User: A tryptophan on one strand of my target lies in the site a nanobody is meant to cover, near several phenylalanines and a few charged residues. The target is a WYL domain-containing protein from Phenylobacterium, possibly just one domain of it.

Target: MDIERLSPLSRDLLRQALPDGRLVNVLYRGGSRVETGFERERRCFALGERGWLSFAGWEGAPADGEECLSKWELTRAAQVLLAEGLAQA

Starting nanobody: QVQLQESGGGSVQPGGSLTLSCAASGYTDSIKIMGWFRQAPGKENEGVAAIFIRSGSTTYADSVKGRFTISRDNAKDTVYLRMNSLKPEDTAIYYCASFDYDEESDSAGMYWGQGTQVTVSS

The two are predicted to dock like this:
């Protein structure tokens, strides 16, 4: 895993997770797709394949009156690497 | 374009075991993650387990770690949730879900089934 090989968007997404180690994407709201949430979900999936994030599950359903969320967490390896990268910057 | 069908739910005594199945059909080549969430009466839905289809990596909720195992049959587009050491608090409707992404069309989606009931009572 190497921070320098991440795209700027992927690095920014990981930085958003730093405060508590978590990312949450809203996939559906009131039964409708949230396109920005699906864009973030696609990127989280790619980061998960590379060992930066682990998938922490879904919450809610795409039914009326609810939000459907996906939850992601920084892996321990990612937390260490991001802390080292920030300290060296 | 993806249909998910859960099966294997039922009633068991505490300490018992069940295995849930989720069969995917339709445009299954685009499935990237499959997993399970559950809803108990009066509680918020919680994610239970998920598997990355290509890598086989798995994740679990803390409440089920060591007791539940998600696995996949690559040949059948089917995932399983083996549930051991079941407790009354595991009583819920269990839903299979998928996250799908088709690189060719740059299209993402999420699908899930109708659910299967698991009841753990003495």
């Amino acid at each position: 895993m190497d921070i320098e090989r991440l795209s700027p968007l992927s690095r920014d997404l990981l930085r958003q997770a730093l405060p508590d180690g978590r990312l949450v994407n809203v996939l559906y709201r009131g039964g409708s797709r949230v396109e920005t949430g699906f864009e973030r979900e696609r990127r989280c999936f790619a980061l998960g394949e590379r060992g930066w994030l682990s998938f922490a599950g879904w919450e809610g359903a795409p039914a009326d009156g609810e939000e459907c969320l996906s939850k992601w967490e920084l892996t321990r390896a990612a937390q260490v690497l991001l802390a080292e990268g920030l300290a060296q910057a | 374009q993806v249909q998910l069908q859960e099966s294997g739910g039922g009633s068991v005594q505490p300490g018992g075991s069940l295995t849930l199945s989720c069969a995917a059909s339709g445009y299954t080549d685009s499935i990237k993650i499959m997993g399970w969430f559950r809803q108990a009466p009066g509680k918020e839905n919680e994610g239970v387990a998920a598997i990355f289809i290509r890598s086989g990596s798995t994740t679990y909720a803390d409440s089920v770690k060591g007791r539940f195992t998600i696995s996949r049959d690559n040949a059948k587009d089917t995932v399983y949730l083996r549930m051991n050491s079941l407790k009354p608090e595991d009583t819920a409707i269990y839903y299979c879900a998928s996250f799908d992404y088709d690189e060719e069309s740059d299209s993402a989606g999420m699908y899930w089934g109708q659910g299967t009931q698991v009841t753990v009572s003495s």

How does the pair fit together?

Model: All the structures and binding effects I describe come from a prediction model, not from experiments. Numbering runs sequentially along each chain.

That tryptophan is the target's W58, which shares the strands with F55 and W72. The target's helical part presents F38, E41, R42, F45 and E49, and a loop supplies R33. All three nanobody CDRs and some framework residues make contact. Each step edits the reference, meaning the best design so far.

User: The first step is M110->L, in CDR3. The methionine rests against target W58 and C68.

Model: The score is about the same, so the reference stays. Leucine keeps target W58 and trades C68 for F38, apparently an even exchange of hydrophobic contacts.

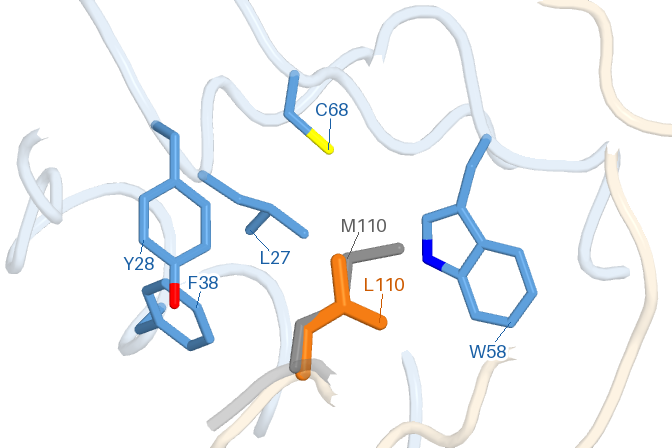
M110->L near target F38, W58 and C68, with the old side chain gray, the new one orange and target residues blue. In every panel, a dashed line is a polar contact in that particular model; some don't hold up in repeat predictions, and the text doesn't count them.

User: What about G35->Y in CDR1, where glycine only grazes target W58?

Model: It is a poorer predicted binder and is dropped. No reliable pose emerges, so I can only suggest that a large ring lacks room there.

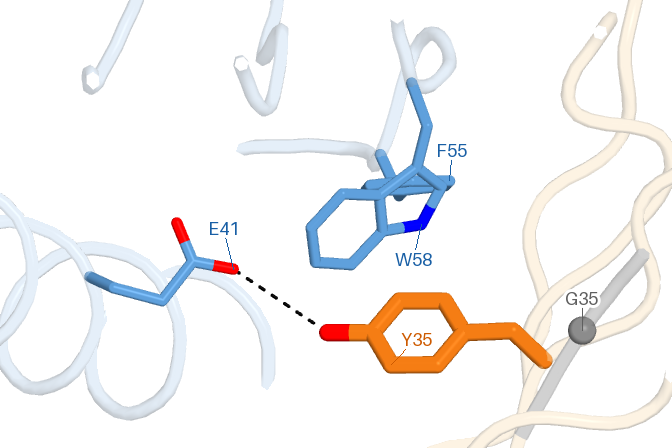
G35->Y beside target E41, F55 and W58.

User: Back at the methionine touching target W58 and C68, how does M110->V fare?

Model: It is expected neither to help nor to hurt, and methionine stays. Like leucine, valine meets target F38 and W58, suggesting some tolerance for aliphatic side chains here.

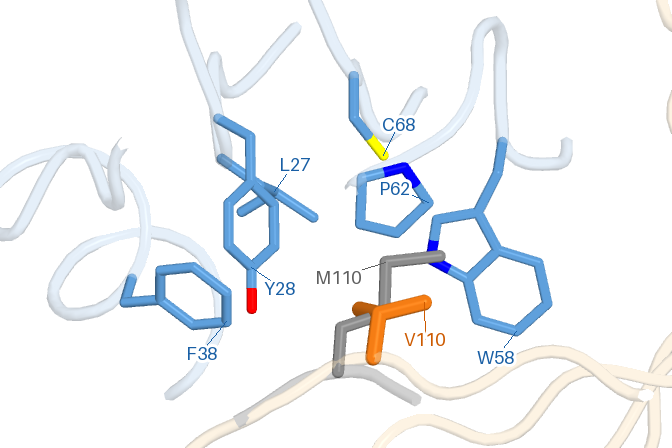
M110->V among target F38, W58, P62 and C68.

User: Y101->R replaces a CDR3 tyrosine lying against target R42.

Model: That is predicted to destabilize the complex, so it is set aside. The pose is uncertain, but exchanging the tyrosine's packing for a like charge beside target R42 is a plausible cost.

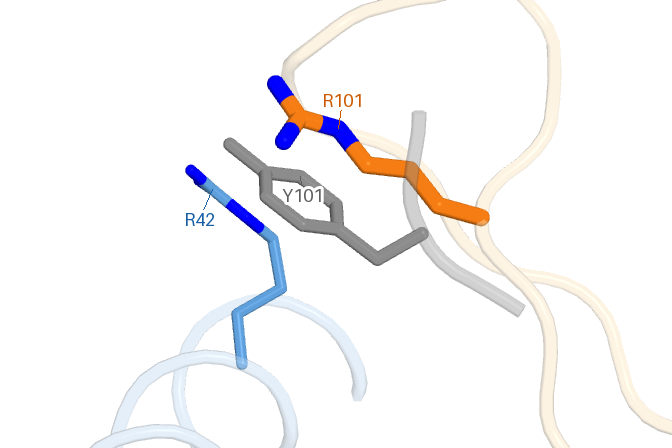
Y101->R next to target R42.

User: In CDR2, T59 touches target F55 and hydrogen-bonds to its backbone. What does T59->E do?

Model: It leaves the score essentially level, and threonine stays. Glutamate merely brushes target S54 and F55, and the binder's F99 loses target F38. The hydrogen bond seems dispensable.

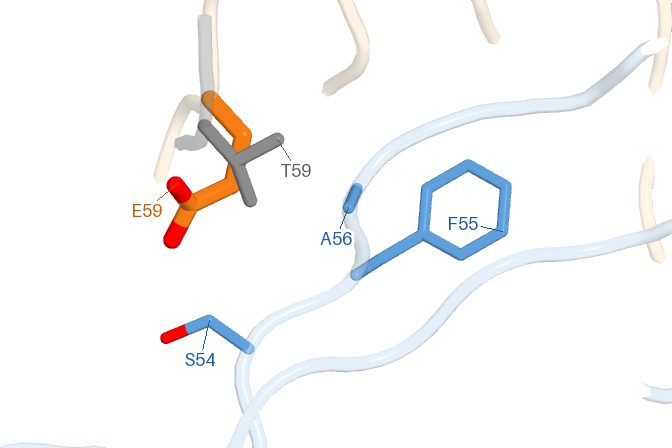
T59->E alongside target S54, F55 and A56.

User: Next is I33->K. This CDR1 isoleucine sits against target F45, F55 and W72.

Model: The variant is inferior by the score and is discarded. There is no trustworthy pose, though burying a charge among three aromatic rings would likely be costly.

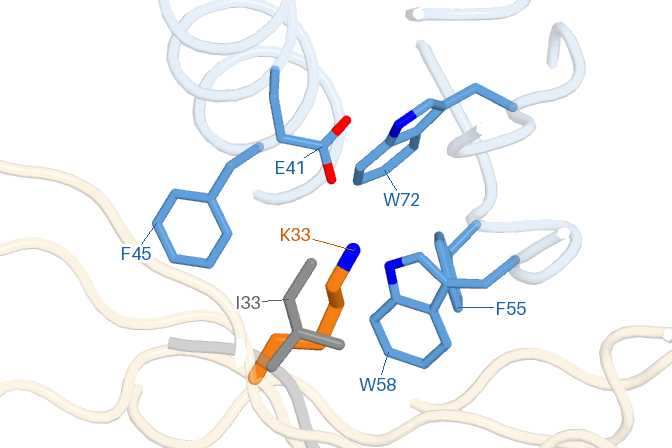
I33->K amid target F45, F55, W58 and W72.

User: And F52->M in CDR2? The phenylalanine contacts target F45, G48, E49, F55 and W72.

Model: This is a better predicted binder and becomes the reference. Methionine retains all those contacts except target E49. A flexible hydrophobic chain may settle among the rings more easily than another rigid ring does.

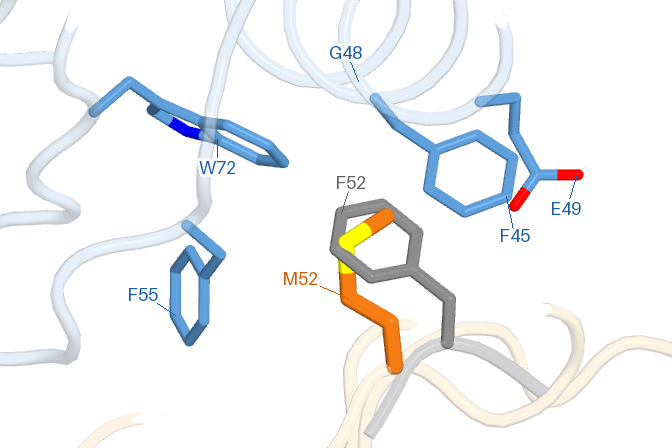
F52->M with target F45, G48, E49, F55 and W72.

User: Nearby, the binder's R54 leans on target E49 and forms a salt bridge with it. How about R54->K?

Model: Predicted binding hardly changes, so arginine remains. Lysine scarcely reaches target E49, which suggests the bridge contributes little.

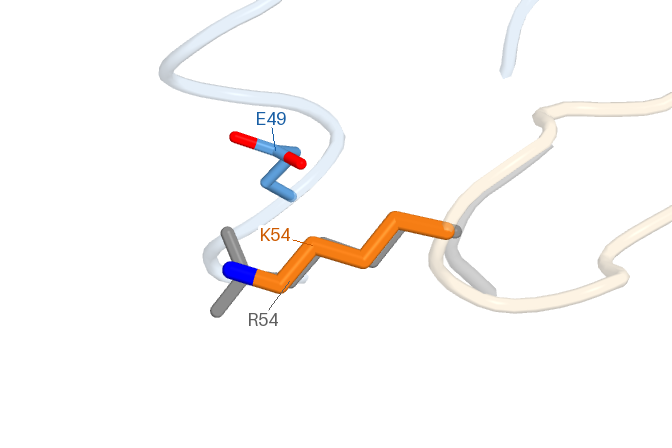
R54->K opposite target E49.

User: F99->W changes a CDR3 ring that now lies on target F38, E41, R42 and F45.

Model: The edit is predicted to stabilize the complex and is carried forward. Tryptophan keeps target E41, R42 and F45 but leaves F38, while the binder's A108 gains target R42. The broader ring may cover the helix more snugly, though the contacts alone don't establish that.

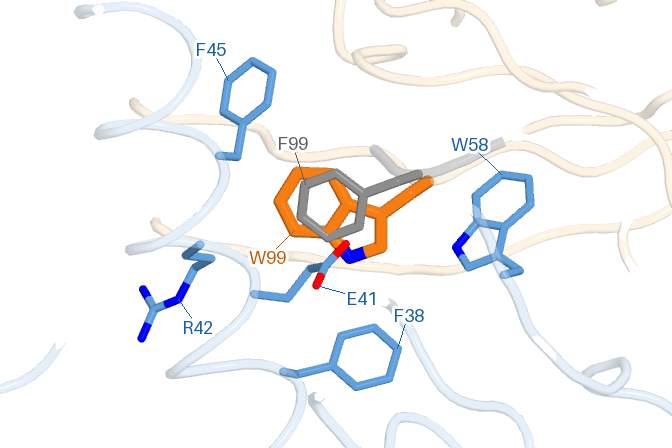
F99->W against target F38, E41, R42 and F45.

User: Now a CDR3 pair, A97->L/A108->D. A97 touches target W58. A108 touches target F38 and R42, and its backbone hydrogen-bonds to target R33.

Model: Together they are superior by the score, and both enter the reference. Leucine adds target P62. Aspartate keeps alanine's contacts and forms salt bridges with target R33 and R42. The binder's W99 also regains target F38, and M110 reaches target L27. Fuller packing and charge pairing could both contribute, but this step cannot divide the credit.

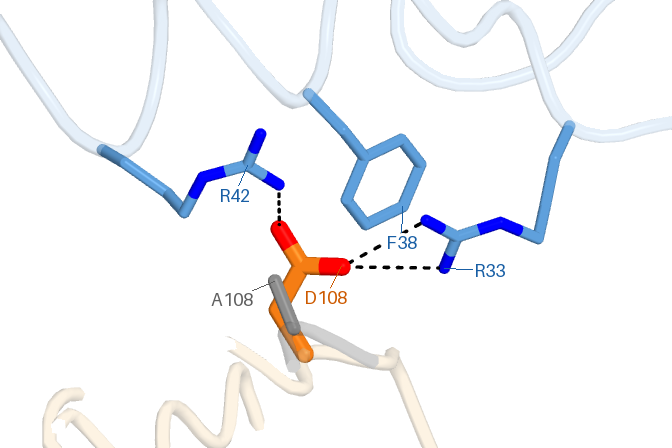
A108->D with target R33, F38 and R42.

User: What happens with G35->D/Y101->G? The glycine is just within reach of target W58, and the tyrosine lies on target R42.

Model: The pair is expected to hurt badly and is not kept. No dependable pose is found. Crowding near target W58 or losing the ring on R42 could each be responsible.

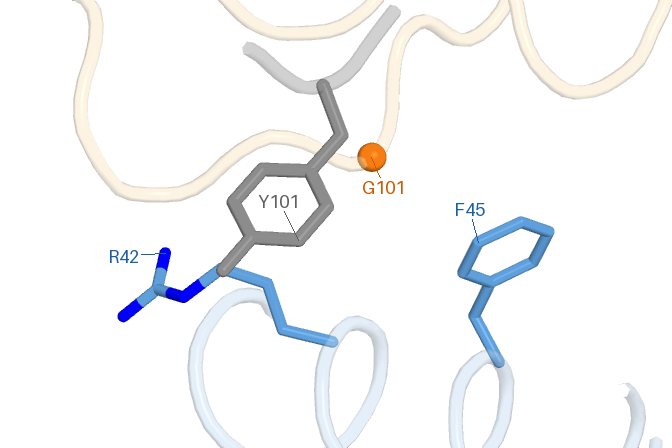
Y101->G, laid onto the earlier design's pose, near target R42 and F45.

User: K32->R/I33->M comes next, in CDR1. K32 contacts target F45, and I33 now contacts target F55, W58 and W72.

Model: The result is a poorer predicted binder, so the reference holds. Arginine keeps target F45 and gains a salt bridge to E49. Methionine touches target F45 and W58 but not F55 or W72, and the binder's M110 loses target W58. Lost aromatic contacts may outweigh the new bridge, although neither edit is tested alone.

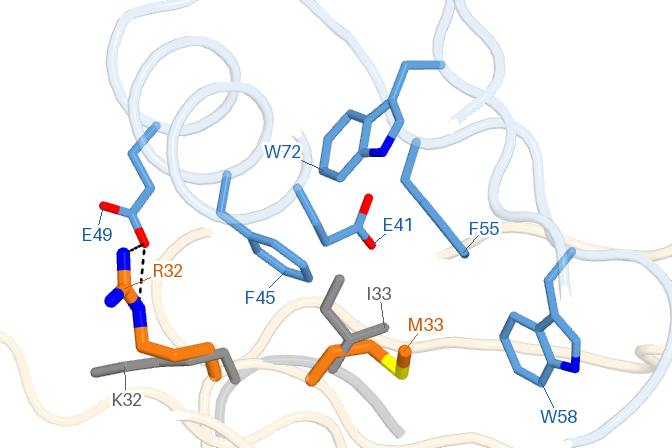
K32->R/I33->M around target F45, E49, F55, W58 and W72.

User: In this reference, T59 rests on target A56. What about T59->G?

Model: It is expected to hurt, and threonine is retained. Glycine only skims target F55 and A56. Since glutamate is tolerated in the earlier design despite little contact, the cost may lie in glycine's floppier backbone.

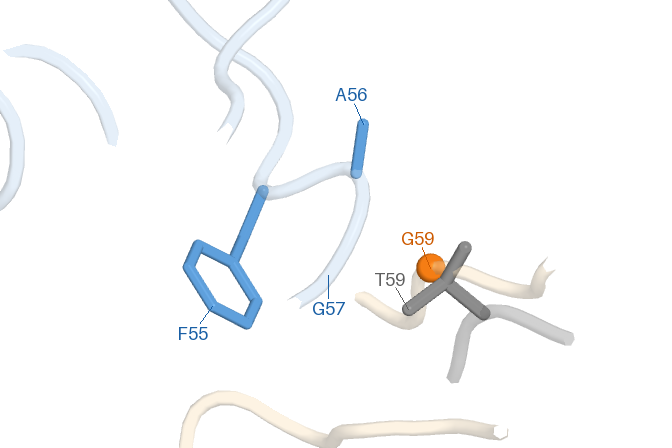
T59->G by target F55, A56 and G57.

User: Consider Y101->H/D108->G. Both old residues touch target R42, and D108 also lies on F38 and bridges to both target arginines.

Model: This is predicted to destabilize the complex severely, and neither edit survives. Histidine still meets target R42, but glycine retains only the backbone hydrogen bond to R33. The binder's W99 loses target F38 too. The missing salt bridges are a likely cause, though histidine may share the blame.

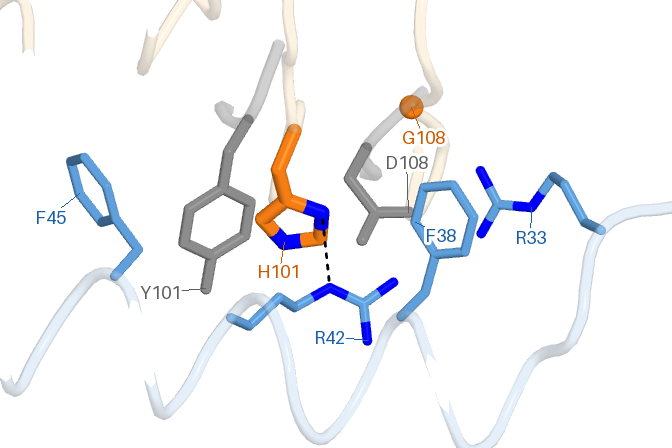
Y101->H/D108->G near target R33, F38, R42 and F45.

User: What about Y101->F alone, for the tyrosine on target R42?

Model: It is a much poorer predicted binder, so tyrosine stays. Phenylalanine contacts target E41, R42 and F45, while the binder's W99 leaves target F38 and R42 and reaches W58. Only a hydroxyl is removed, and it has no modelled hydrogen bond to the target, so the contacts don't fully explain the drop. It may help position CDR3.

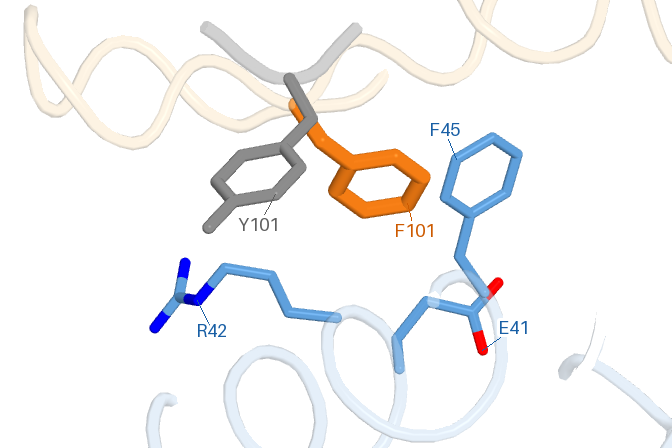
Y101->F beside target E41, R42 and F45.

User: D108->W replaces the aspartate that touches target F38 and pairs with R33 and R42.

Model: That is far inferior by the score and is rejected. Tryptophan keeps the backbone hydrogen bond and spreads over target F38, E41, R42 and F45, but both salt bridges vanish. The binder's W99 also loses target F38 and R42. Bulk appears to displace this neighbor without making up for the charge.

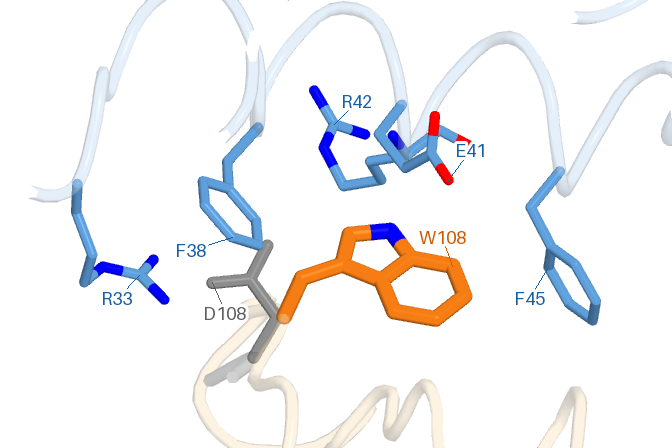
D108->W among target R33, F38, E41, R42 and F45.

User: How does R54->K do on the present reference, where arginine still pairs with target E49?

Model: Again, predicted binding is about equal, and arginine stays. This time lysine keeps the salt bridge, so either basic residue seems adequate.

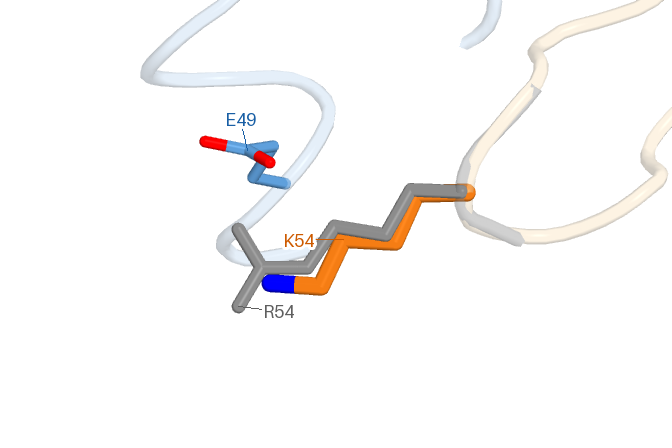
R54->K facing target E49.

User: Then T59->F/L97->V. T59 touches target A56, and L97 touches target W58 and P62.

Model: The combination is expected to hurt considerably and is left behind. Phenylalanine contacts target A56 and G57, while the shorter valine keeps W58 but loses P62. The binder's M52 also leaves target F55, and D108 stops packing against target R42. Either edit could be unsettling the fit.

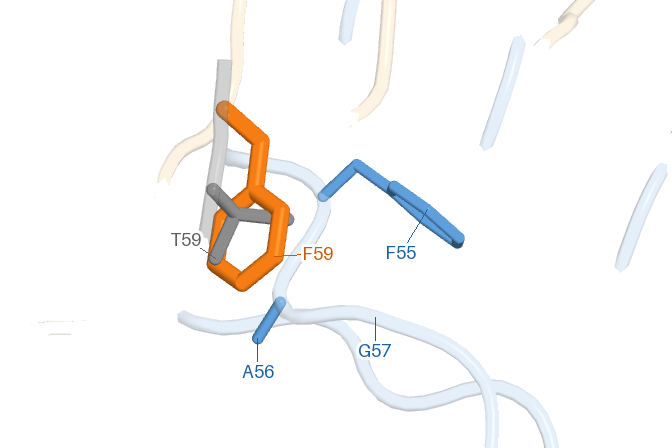
T59->F along target F55, A56 and G57.

User: And Y101->D/M110->I? The tyrosine lies on target R42, and the methionine now spans target L27, Y28, F38, W58 and C68.

Model: The variant is a far poorer predicted binder, and the reference is unchanged. Aspartate touches target R42 without forming a salt bridge. Isoleucine exchanges target W58 and C68 for P62, which the binder's L97 loses. Given the other substitutions at these positions, I suspect the missing tyrosine, but this pair doesn't isolate it.

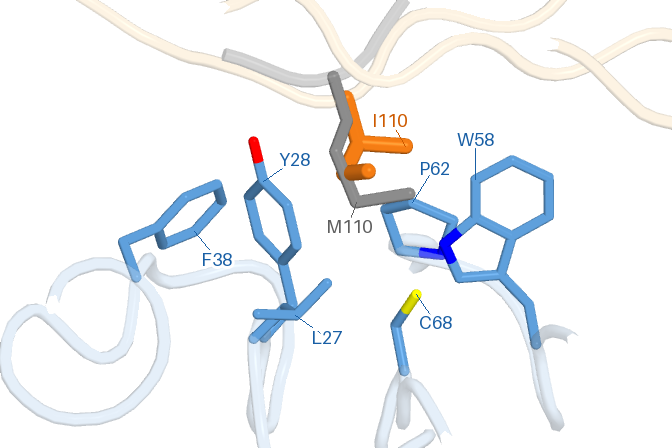
M110->I with target L27, Y28, F38, W58, P62 and C68.

User: Which design comes out best overall?

Model: The one carrying F52->M/A97->L/F99->W/A108->D. It is a far better predicted binder than the start, and its interface is modelled with confidence.

Final nanobody: QVQLQESGGGSVQPGGSLTLSCAASGYTDSIKIMGWFRQAPGKENEGVAAIMIRSGSTTYADSVKGRFTISRDNAKDTVYLRMNSLKPEDTAIYYCLSWDYDEESDSDGMYWGQGTQVTVSS

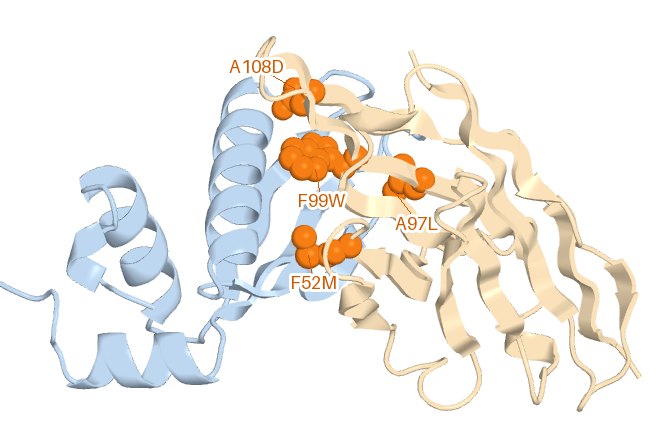
The whole final complex, with the target pale blue, the binder pale orange and side chains that differ from the start as orange spheres.

User: So what does this target want from a binder?

Model: The predictions favor hydrophobic cover over its aromatic patch, with an acidic partner for its arginines. On the binder, that means I33 against target F55, W58 and W72, a flexible M52 against target F45 and F55, and L97 and M110 around target W58. Position 110 also accepts leucine or valine in the starting design.

On the target's helical face, they favor the binder's W99 as a broad ring, Y101 specifically as tyrosine, and D108 between target R33 and R42, with D106 also pairing with R42. The gains from L97 and D108 are seen only together. Binder position 54 takes arginine or lysine, and 59 tolerates threonine or glutamate.

The predictions argue against lysine at binder position 33, bulk at 35, glycine at 59, and replacing Y101 or D108. Added contacts are not expected to help when they pull W99 away from target F38 and R42.